Designing a minibinder against bacterial shikimate kinase

The target is a bacterial shikimate kinase, an enzyme of the pathway that makes aromatic amino acids. The site lies toward its C-terminus, where helices with exposed hydrophobic side chains adjoin a strand edge and a long, lysine-rich tail.

Target sequence: MKNIVLIGFMGCGKSTTARRLSKIIKKEVVDTDYVIKQRTGLEIKEIFAKYGEEYFRNLEQELRDELATKSDLIISCGGGFANLQDLRKMGFVVFLDLSFYKIANRLKNDTKRPLFDEKAKLLYDKRMPLYNNACDIKVNILNLKARELAKILEIFLGTNITNDVRKAFIKPNANRKAKPIKKDKFKLNPKIKINYQL

The starting binder has 77 residues and meets the site with two helices: MLSFKEQLQRLYDIMMKRYGKMEARQERFKRAARSGASSEELLRALRRYEREQRIFQRAMKRFEDYYNEHKGDDDDQ

Folding the sequences together gives this model.
């Protein structure tokens, strides 16, 4: 299965959505910020202070290229991951699209979150076109449960059940009204299994 | 009263009609998603696809059950 790649502005619910999807589709979650923190031994703000933003974005680009060689993952990307470039090489990209106001309202009582001020709004507005260009689809998680998102993703990324069903049946005579089906000639392709459940 | 072959052909035709409807719904859903449809529109399209899928699955089961239960009852050889 192609990787599922979640992108969106900070506070849009990427980590929560990734965990919920992982429980439903039974695939490992990779959090890009967590991987970089574990590999460097530093918090993201410490990386910025010691080495600068360009250095951090280079670490992210290396991780992007590494994850592009893997499969069967749910990848939760930091808000500006790899400058939002070439993310489709990692898999099927889902943009979790929430308005700035809705994100701010979700976080208004969370003392551990950055203050959502004018600087945050400017960053949000700068990134929205980049998210839209980077994604394969965009969804609003306030209107869409994780189980429903998993079903949407299954249609794009699951086995081609429609093709499997088509291959499972040996088509009888093309003029179906002229000749009945002979019982010994009709059989299912033994290599194709029909999945009755999503 | 339909013979084994006539009834089997009828069930096959029903099943394949439903397969075609399910396939069309899947393609409509994929187009809507790629065109940036709202989450509400995507959910409606998803539910329409799932309904056709269940209808197809029931038609397929009826065809398979009928074939397996009656495959020795009719001989046109």
């Amino acid at each position: 299965m192609k990787n599922i790649v979640l992108i969106g502005f900070m506070g849009c619910g990427k980590s929560t959505t990734a965990r919920r999807l992982s429980k439903i589709i039974k695939k490992e979650v990779v959090d890009t910020d967590y991987v970089i923190k574990q590999r460097t031994g530093l918090e993201i703000k410490e990386i910025f202070a010691k080495y600068g933003e360009e250095y951090f974005r280079n670490l992210e680009q290396e991780l992007r290229d590494e994850l592009a060689t893997k499969s069967d993952l749910i990848i939760s990307c930091g808000g500006g991951f790899a400058n939002l470039q070439d993310l489709r090489k990692m898999g099927f990209v889902v943009f979790l699209d929430l308005s700035f106001y809705k994100i701010a309202n979700r976080l208004k009582n969370d003392t551990k979150r950055p203050l959502f001020d004018e600087k945050a709004k400017l960053l949000y507005d700068k990134r929205m076109p980049l998210y839209n260009n980077a994604c394969d689809i965009k969804v609003n998680i306030l209107n869409l449960k994780a189980r429903e998102l998993a079903k949407i993703l299954e249609i794009f990324l699951g086995t081609n059940i429609t093709n499997d069903v088509r291959k499972a049946f040996i088509k009888p005579n093309a003029n179906r009204k002229a000749k009945p089906i002979k019982k010994d000639k009709f059989k299912l392709n033994p290599k194709i299994k029909i999945n009755y459940q999503l | 009263m339909l013979s084994f072959k006539e009834q089997l052909q009828r069930l096959y035709d029903i099943m394949m009609k439903r397969y075609g409807k399910m396939e069309a719904r899947q393609e409509r859903f994929k187009r809507a998603a790629r065109s940036g449809a709202s989450s509400e529109e995507l959910l409606r399209a998803l539910r329409r696809y799932e309904r056709e899928q269940r209808i197809f699955q029931r038609a397929m089961k009826r065809f398979e059950d009928y074939y397996n239960e009656h495959k020795g009852d009719d001989d046109d050889q």

All structures and binding effects described here come from computation, and none has been measured in the laboratory. Each step changes binder residues in the current lead, initially the starting design, and is judged against that lead.

Step 1. Phe29Met, Ser39Thr, Leu46Arg and Tyr67Asp are made together. Phe29 lies against target Ile152, Ile155 and Phe156, and Leu46 against target Lys151, while Ser39 and Tyr67 hydrogen-bond to the target backbone at Asn140 and Lys183. The variant is a poorer predicted binder and is dropped. It cannot be placed reliably on the target. Arginine beside a lysine may be unfavorable, but no single substitution can be blamed.

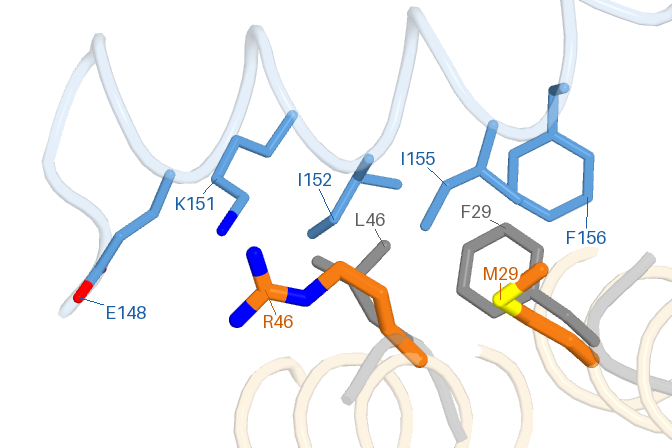
Leu46Arg and Phe29Met near target Glu148, Lys151, Ile152, Ile155 and Phe156, with old side chains in gray, new ones in orange and target residues in blue. Here and below, any dashes link polar atoms that lie close in one sampled model; the text follows the consensus of the predictions, so the two can differ.

Step 2. Phe29Lys alone replaces the first-helix ring that covers target Ile152, Ile155 and Phe156. The predicted effect is negative, and the starting design stays. No dependable binding mode emerges, probably because a charged amine is costly to bury in so hydrophobic a patch.

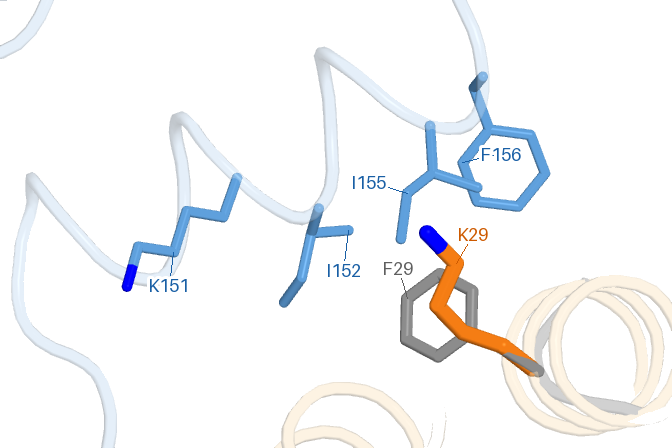
Phe29Lys, overlaid on the earlier pose, with target Lys151, Ile152, Ile155 and Phe156.

Step 3. Leu43Glu changes a second-helix residue that rests against target Leu144 and Glu148. This is a much poorer predicted binder, and Leu43 is kept. The complex is too uncertain to show new contacts, but glutamate would plausibly weaken the hydrophobic contact and repel target Glu148.

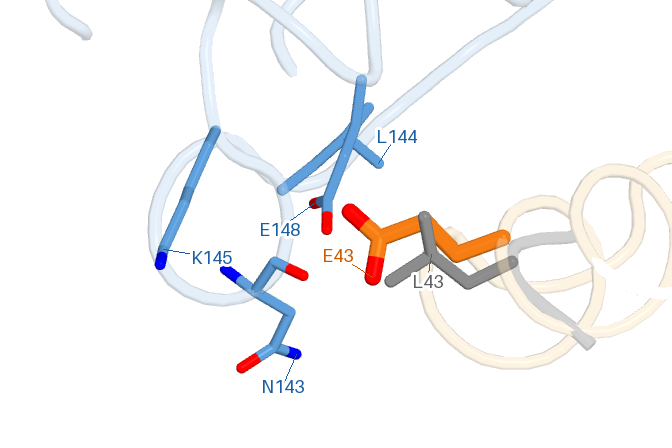
Leu43Glu, overlaid on the earlier pose, with target Asn143, Leu144, Lys145 and Glu148.

Step 4. Phe29Leu returns to the ring over target Ile152, Ile155 and Phe156. The predicted effect is strongly positive, and the variant becomes the current lead. Leucine keeps both isoleucine contacts and gives up Phe156. The binder repositions, so that its Met22 reaches target Ile161, its Ala33 reaches target Ile137 and its Gln26 hydrogen-bonds to target Asn160. A compact, branched hydrophobic side chain seems to let the helix seat better.

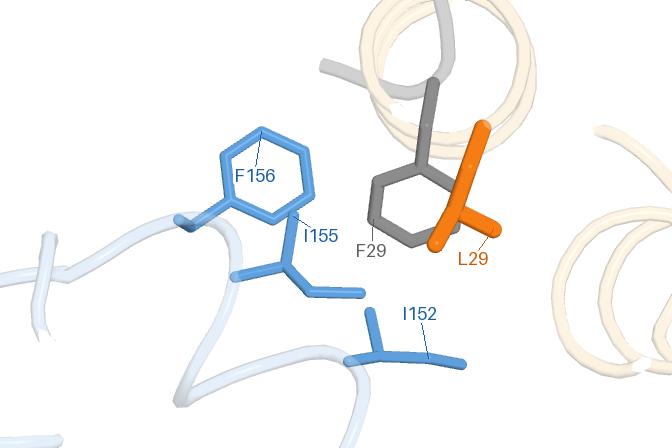
Phe29Leu with target Ile152, Ile155 and Phe156.

Step 5. Gln77Ser alters the binder's last residue, which has no persistent contact with the target. The predicted effect is neutral, so Gln77 stays. Serine is equally detached, which probably explains the indifference.

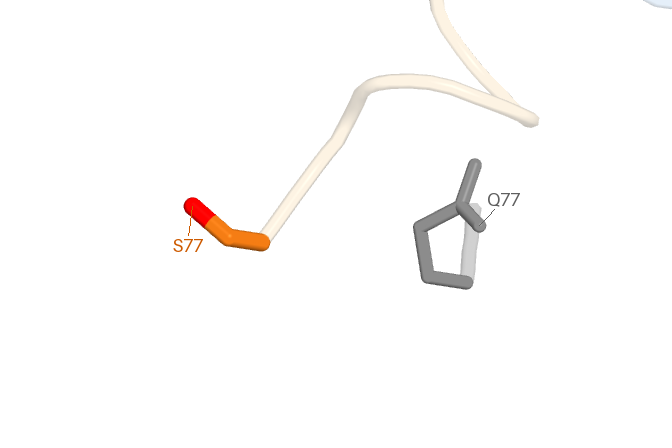
Gln77Ser, with the old binder overlaid on the new pose and no target residue near enough to draw.

Step 6. Ala33Phe enlarges a first-helix residue that sits against target Ile137 and Phe156. The result is a far poorer predicted binder and is set aside. Its placement on the target is unresolved. The likely cause is crowding, with a ring forced into space suited to a methyl group.

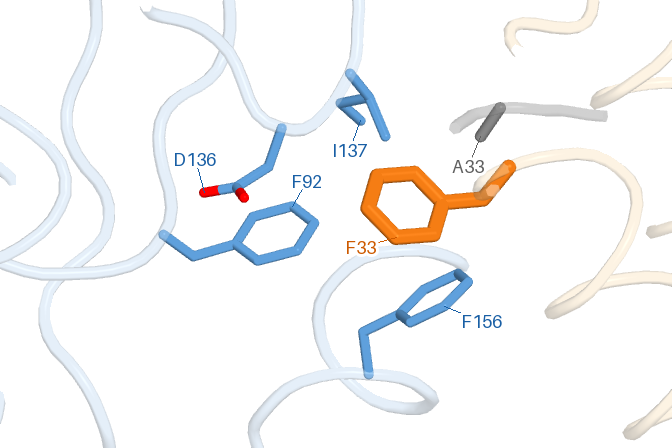
Ala33Phe with target Phe92, Asp136, Ile137 and Phe156.

Step 7. Ser39His changes a second-helix residue that hydrogen-bonds to the backbone of target Asn140 and touches target Asn143. The predicted effect is strongly negative, and serine is retained. Histidine contacts target Asn143 and Leu144 but loses the backbone bond. The binder moves, also breaking the bond from its Gln26 to target Asn160. A small hydroxyl side chain probably allows a close approach that the ring prevents.

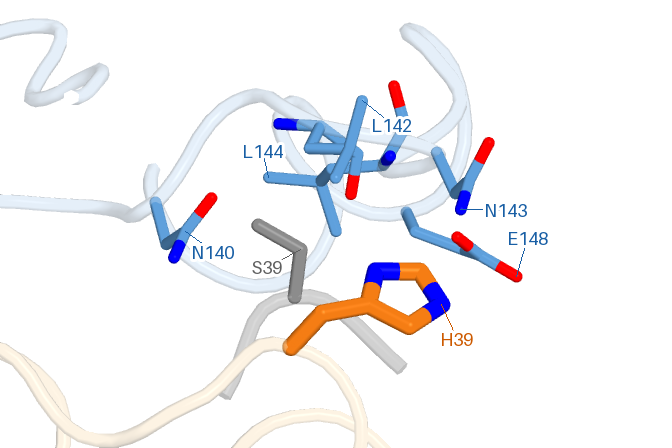
Ser39His with target Asn140, Leu142, Asn143, Leu144 and Glu148.

Step 8. Gln9His, Tyr19Phe, Ser39Arg and Gln57Ala come as a set. On the target, Gln9 grazes Ile181, Tyr19 lies against Thr162 and Val165, Ser39 bonds to the Asn140 backbone, and Gln57 touches Ile161. This variant is a poorer predicted binder and is not carried forward.

In the altered pose, His9 has no lasting partner, Phe19 adds target Arg166, and Ala57 meets target Tyr196. Arg39 bonds to the backbone of target Asn143 and forms a salt bridge with target Glu148. However, binder Lys30 leaves target Ile155, and binder Leu46 leaves Glu148. Losing the Asn140 bond may matter again, though the substitutions cannot be separated.

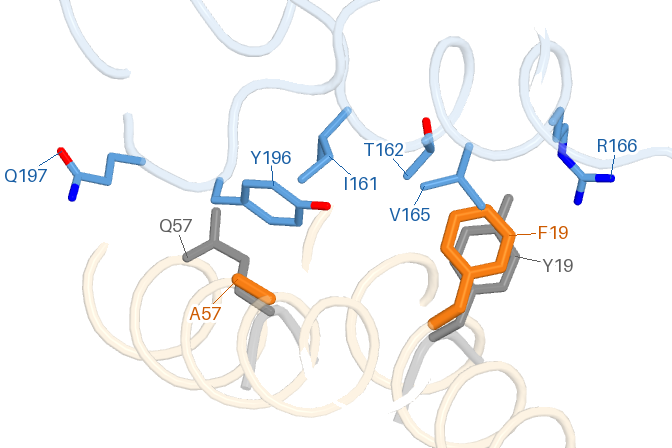
Tyr19Phe and Gln57Ala with target Ile161, Thr162, Val165, Arg166, Tyr196 and Gln197.

Step 9. Lys5Phe, Leu8Val, Met22Tyr and Leu42Lys are combined. Lys5 has no stable partner, Leu8 touches target Ile181, Met22 touches target Ile161, and Leu42 skims target Lys138, Val139 and Ile152. The predicted effect is sharply negative, leaving the current lead in place. No trustworthy complex is obtained. Shortening Leu8 or placing a charge at binder position 42 could each disturb hydrophobic packing, but neither is tested alone.

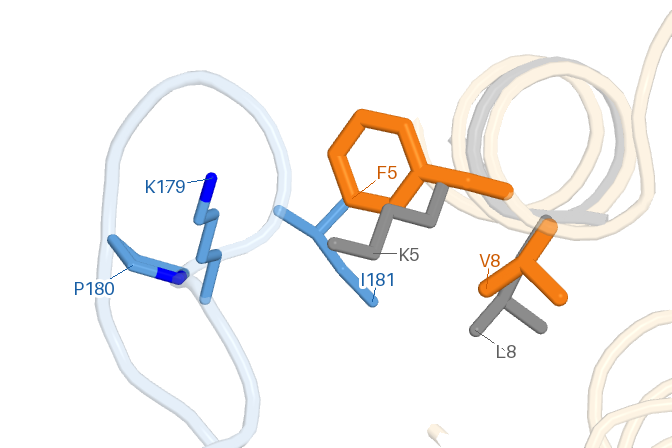
Lys5Phe and Leu8Val, overlaid on the earlier pose, with target Lys179, Pro180 and Ile181.

Step 10. This step makes Gln9Met, Glu23Ser, Gln26Tyr and Gly36Tyr. Glu23 forms a salt bridge with target Arg166, and Gln26 touches target Ile155 and bonds to target Asn160. Gln9 and the loop residue Gly36 only brush target Ile181 and Lys138, respectively. A much poorer predicted binder results and is discarded. Its docking is uncertain. The removed salt bridge and the bulky tyrosines are all plausible causes.

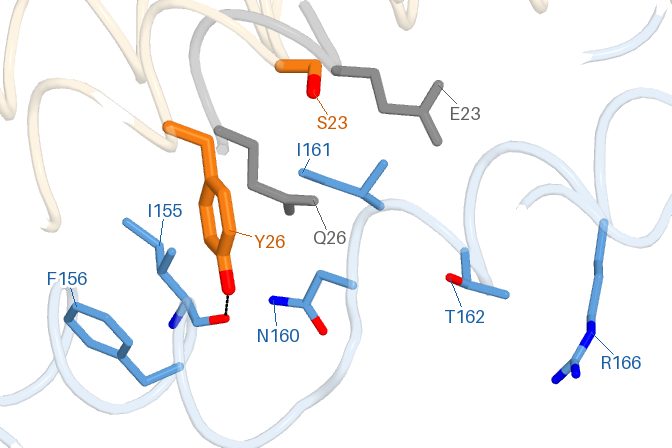
Gln26Tyr and Glu23Ser with target Ile155, Phe156, Asn160, Ile161, Thr162 and Arg166.

Step 11. Arg34Tyr, Gly36Ser, Phe63Leu and Glu64Arg are introduced together. Arg34, Phe63 and Glu64 rest against target Phe156, Phe186 and Leu188, respectively, and Gly36 is marginally in contact with target Lys138. The predicted effect is negative, and none is adopted.

Tyr34 adds target Asp136 and Ile137, Leu63 adds target Phe169, Arg64 hydrogen-bonds to target Tyr196, and Ser36 remains peripheral. Binder Leu8 gains target Phe186, while binder Gln26 and Gln57 lose target Asn160 and Ile161. With gains alongside losses, the contacts do not clearly explain the result.

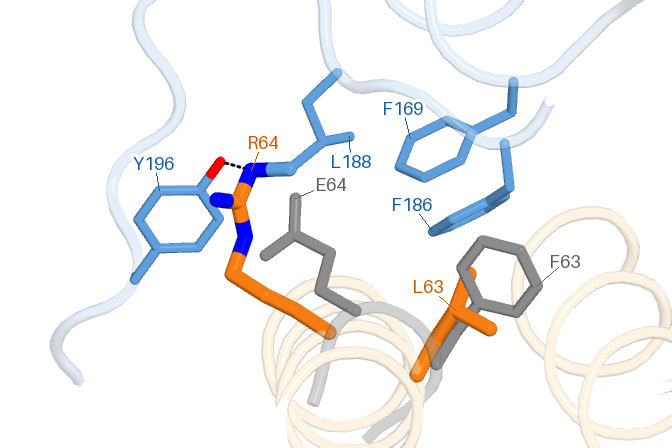
Glu64Arg and Phe63Leu with target Phe169, Phe186, Leu188 and Tyr196.

Step 12. Ala33Ser adds a hydroxyl to the methyl group beside target Ile137 and Phe156. The variant is a poorer predicted binder, so alanine stays. Serine keeps both contacts, and its backbone bonds to that of target Lys138. The binder shifts, however, separating its Met22 and Gln53 from target Ile161 and its Gln26 from target Asn160. Together with step 6, this suggests a position that needs to be both small and nonpolar.

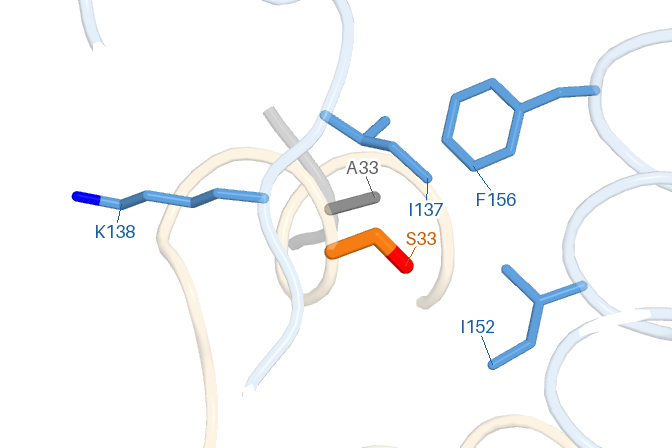
Ala33Ser with target Ile137, Lys138, Ile152 and Phe156.

Step 13. Lys5Trp, Tyr12Lys, Tyr19Leu and Met60Tyr are made at once. Lys5 lacks a consistent partner, Tyr12 touches target Ile181, Tyr19 touches target Thr162 and Val165, and Met60 touches target Phe169 and Ile194. This is a better predicted binder, and it takes over as the current lead.

Trp5 lies against target Ile181 and Lys183. Lys12 contacts target Phe169 and Ile181 and bonds to the backbone of target Lys179. Leu19 adds target Arg166, and Tyr60 meets target Ile192, Ile194 and Tyr196. As the binder resettles, its Leu8, Met16 and Glu23 gain target Phe186, Phe169 and Thr162, respectively. Its Met22 and Gln53 leave target Ile161, and the bond to target Asn160 goes, so those contacts appear dispensable. Broader engagement of the tail may explain the gain, which belongs to the whole set.

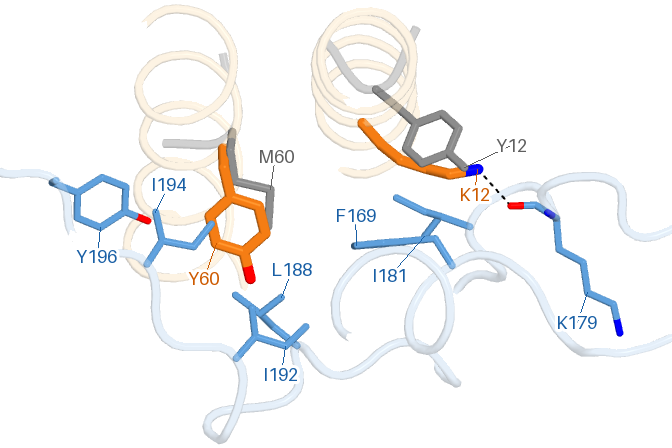
Met60Tyr and Tyr12Lys with target Phe169, Lys179, Ile181, Leu188, Ile192, Ile194 and Tyr196.

Step 14. Gln57Leu replaces a residue that now touches target Ile194 and bonds to the backbone of target Asn195. The predicted effect is essentially nil, and glutamine remains. Leucine contacts target Leu198 instead, while binder Phe56 and Tyr60 lose target Ile194 and Ile192, respectively. The new hydrophobic contact may roughly offset the losses.

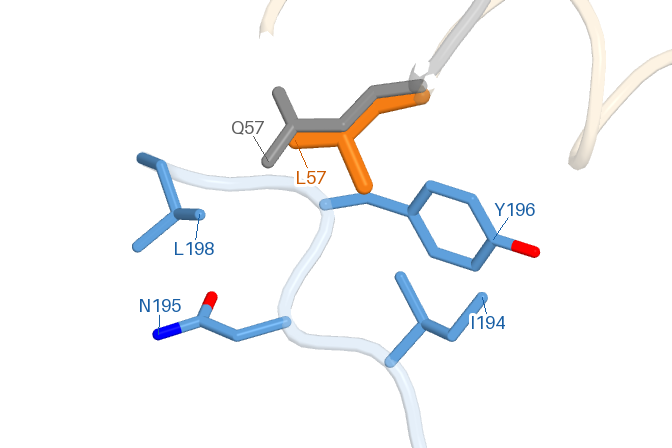
Gln57Leu with target Ile194, Asn195, Tyr196 and Leu198.

Step 15. Trp5Gln, Met15Tyr, Leu42Glu and Gln57Met are applied together. Trp5 covers target Ile181 and Lys183, Met15 touches target Phe169, Leu42 skims target Lys138, Val139 and Ile152, and Gln57 engages target Ile194 and Asn195. The predicted effect is heavily negative, and the current lead stands.

Gln5 only grazes target Phe186, Tyr15 moves to target Val165 and bonds to its backbone, Glu42 stays marginal, and Met57 meets target Ile194, Tyr196 and Leu198. Despite some gains elsewhere, binder Leu8 and Gln9 lose target Ile181, and Lys12 loses its bond to target Lys179. A loosened hold on this part of the tail is a likely cause, though no substitution is isolated.

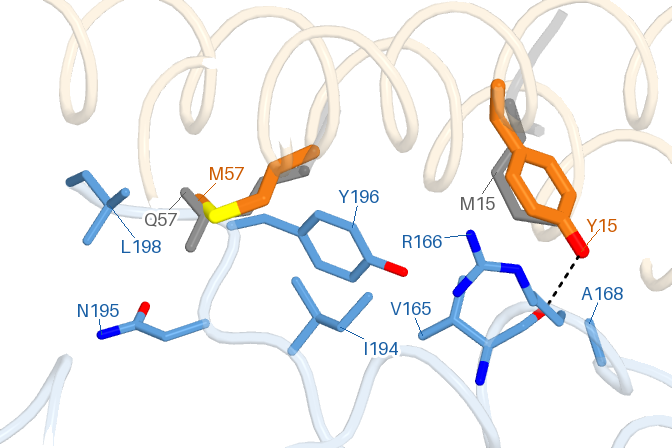
Gln57Met and Met15Tyr with target Val165, Arg166, Ala168, Ile194, Asn195, Tyr196 and Leu198.

The best design overall comes from step 13 and carries Lys5Trp, Tyr12Lys, Tyr19Leu, Phe29Leu and Met60Tyr. It is a far better predicted binder than the start, with a confidently modelled interface.

Final sequence: MLSFWEQLQRLKDIMMKRLGKMEARQERLKRAARSGASSEELLRALRRYEREQRIFQRAYKRFEDYYNEHKGDDDDQ

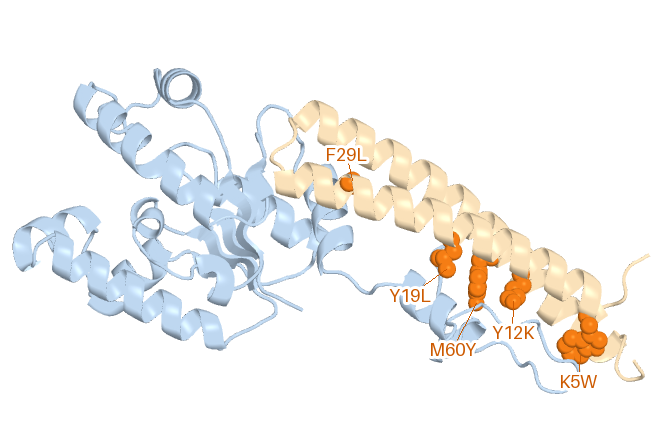
The final complex, with the target in pale blue, the binder in pale orange and side chains that differ from the start as orange spheres.

The clearest preferences in the predictions lie around target Ile152, Ile155 and Phe156 and the neighboring strand and loop. They favor leucine at binder position 29, alanine at 33, serine at 39 to bond with the backbone of target Asn140, and leucine at 43 against target Leu144. They disfavor lysine or phenylalanine at 29, bulk or polarity at 33, histidine at 39 and an acid at 43.

On weaker evidence, drawn from grouped substitutions and the final model, the predictions favor covering target Phe169 and the tail's Ile181, Phe186, Ile194 and Tyr196 with hydrophobic or aromatic side chains. Binder Trp5, Leu8, Met15, Met16, Phe56, Tyr60 and Phe63 do this, while Gln9, Lys12 and Tyr67 bond to the tail's backbone. Binder Leu19 covers target Val165, and the acids Glu23 and Glu50 pair with target Arg166 and Lys151. Binder position 57 accepts glutamine or leucine, and position 77 glutamine or serine. Added contacts alone do not ensure a better predicted binder, especially when they come at the cost of existing packing.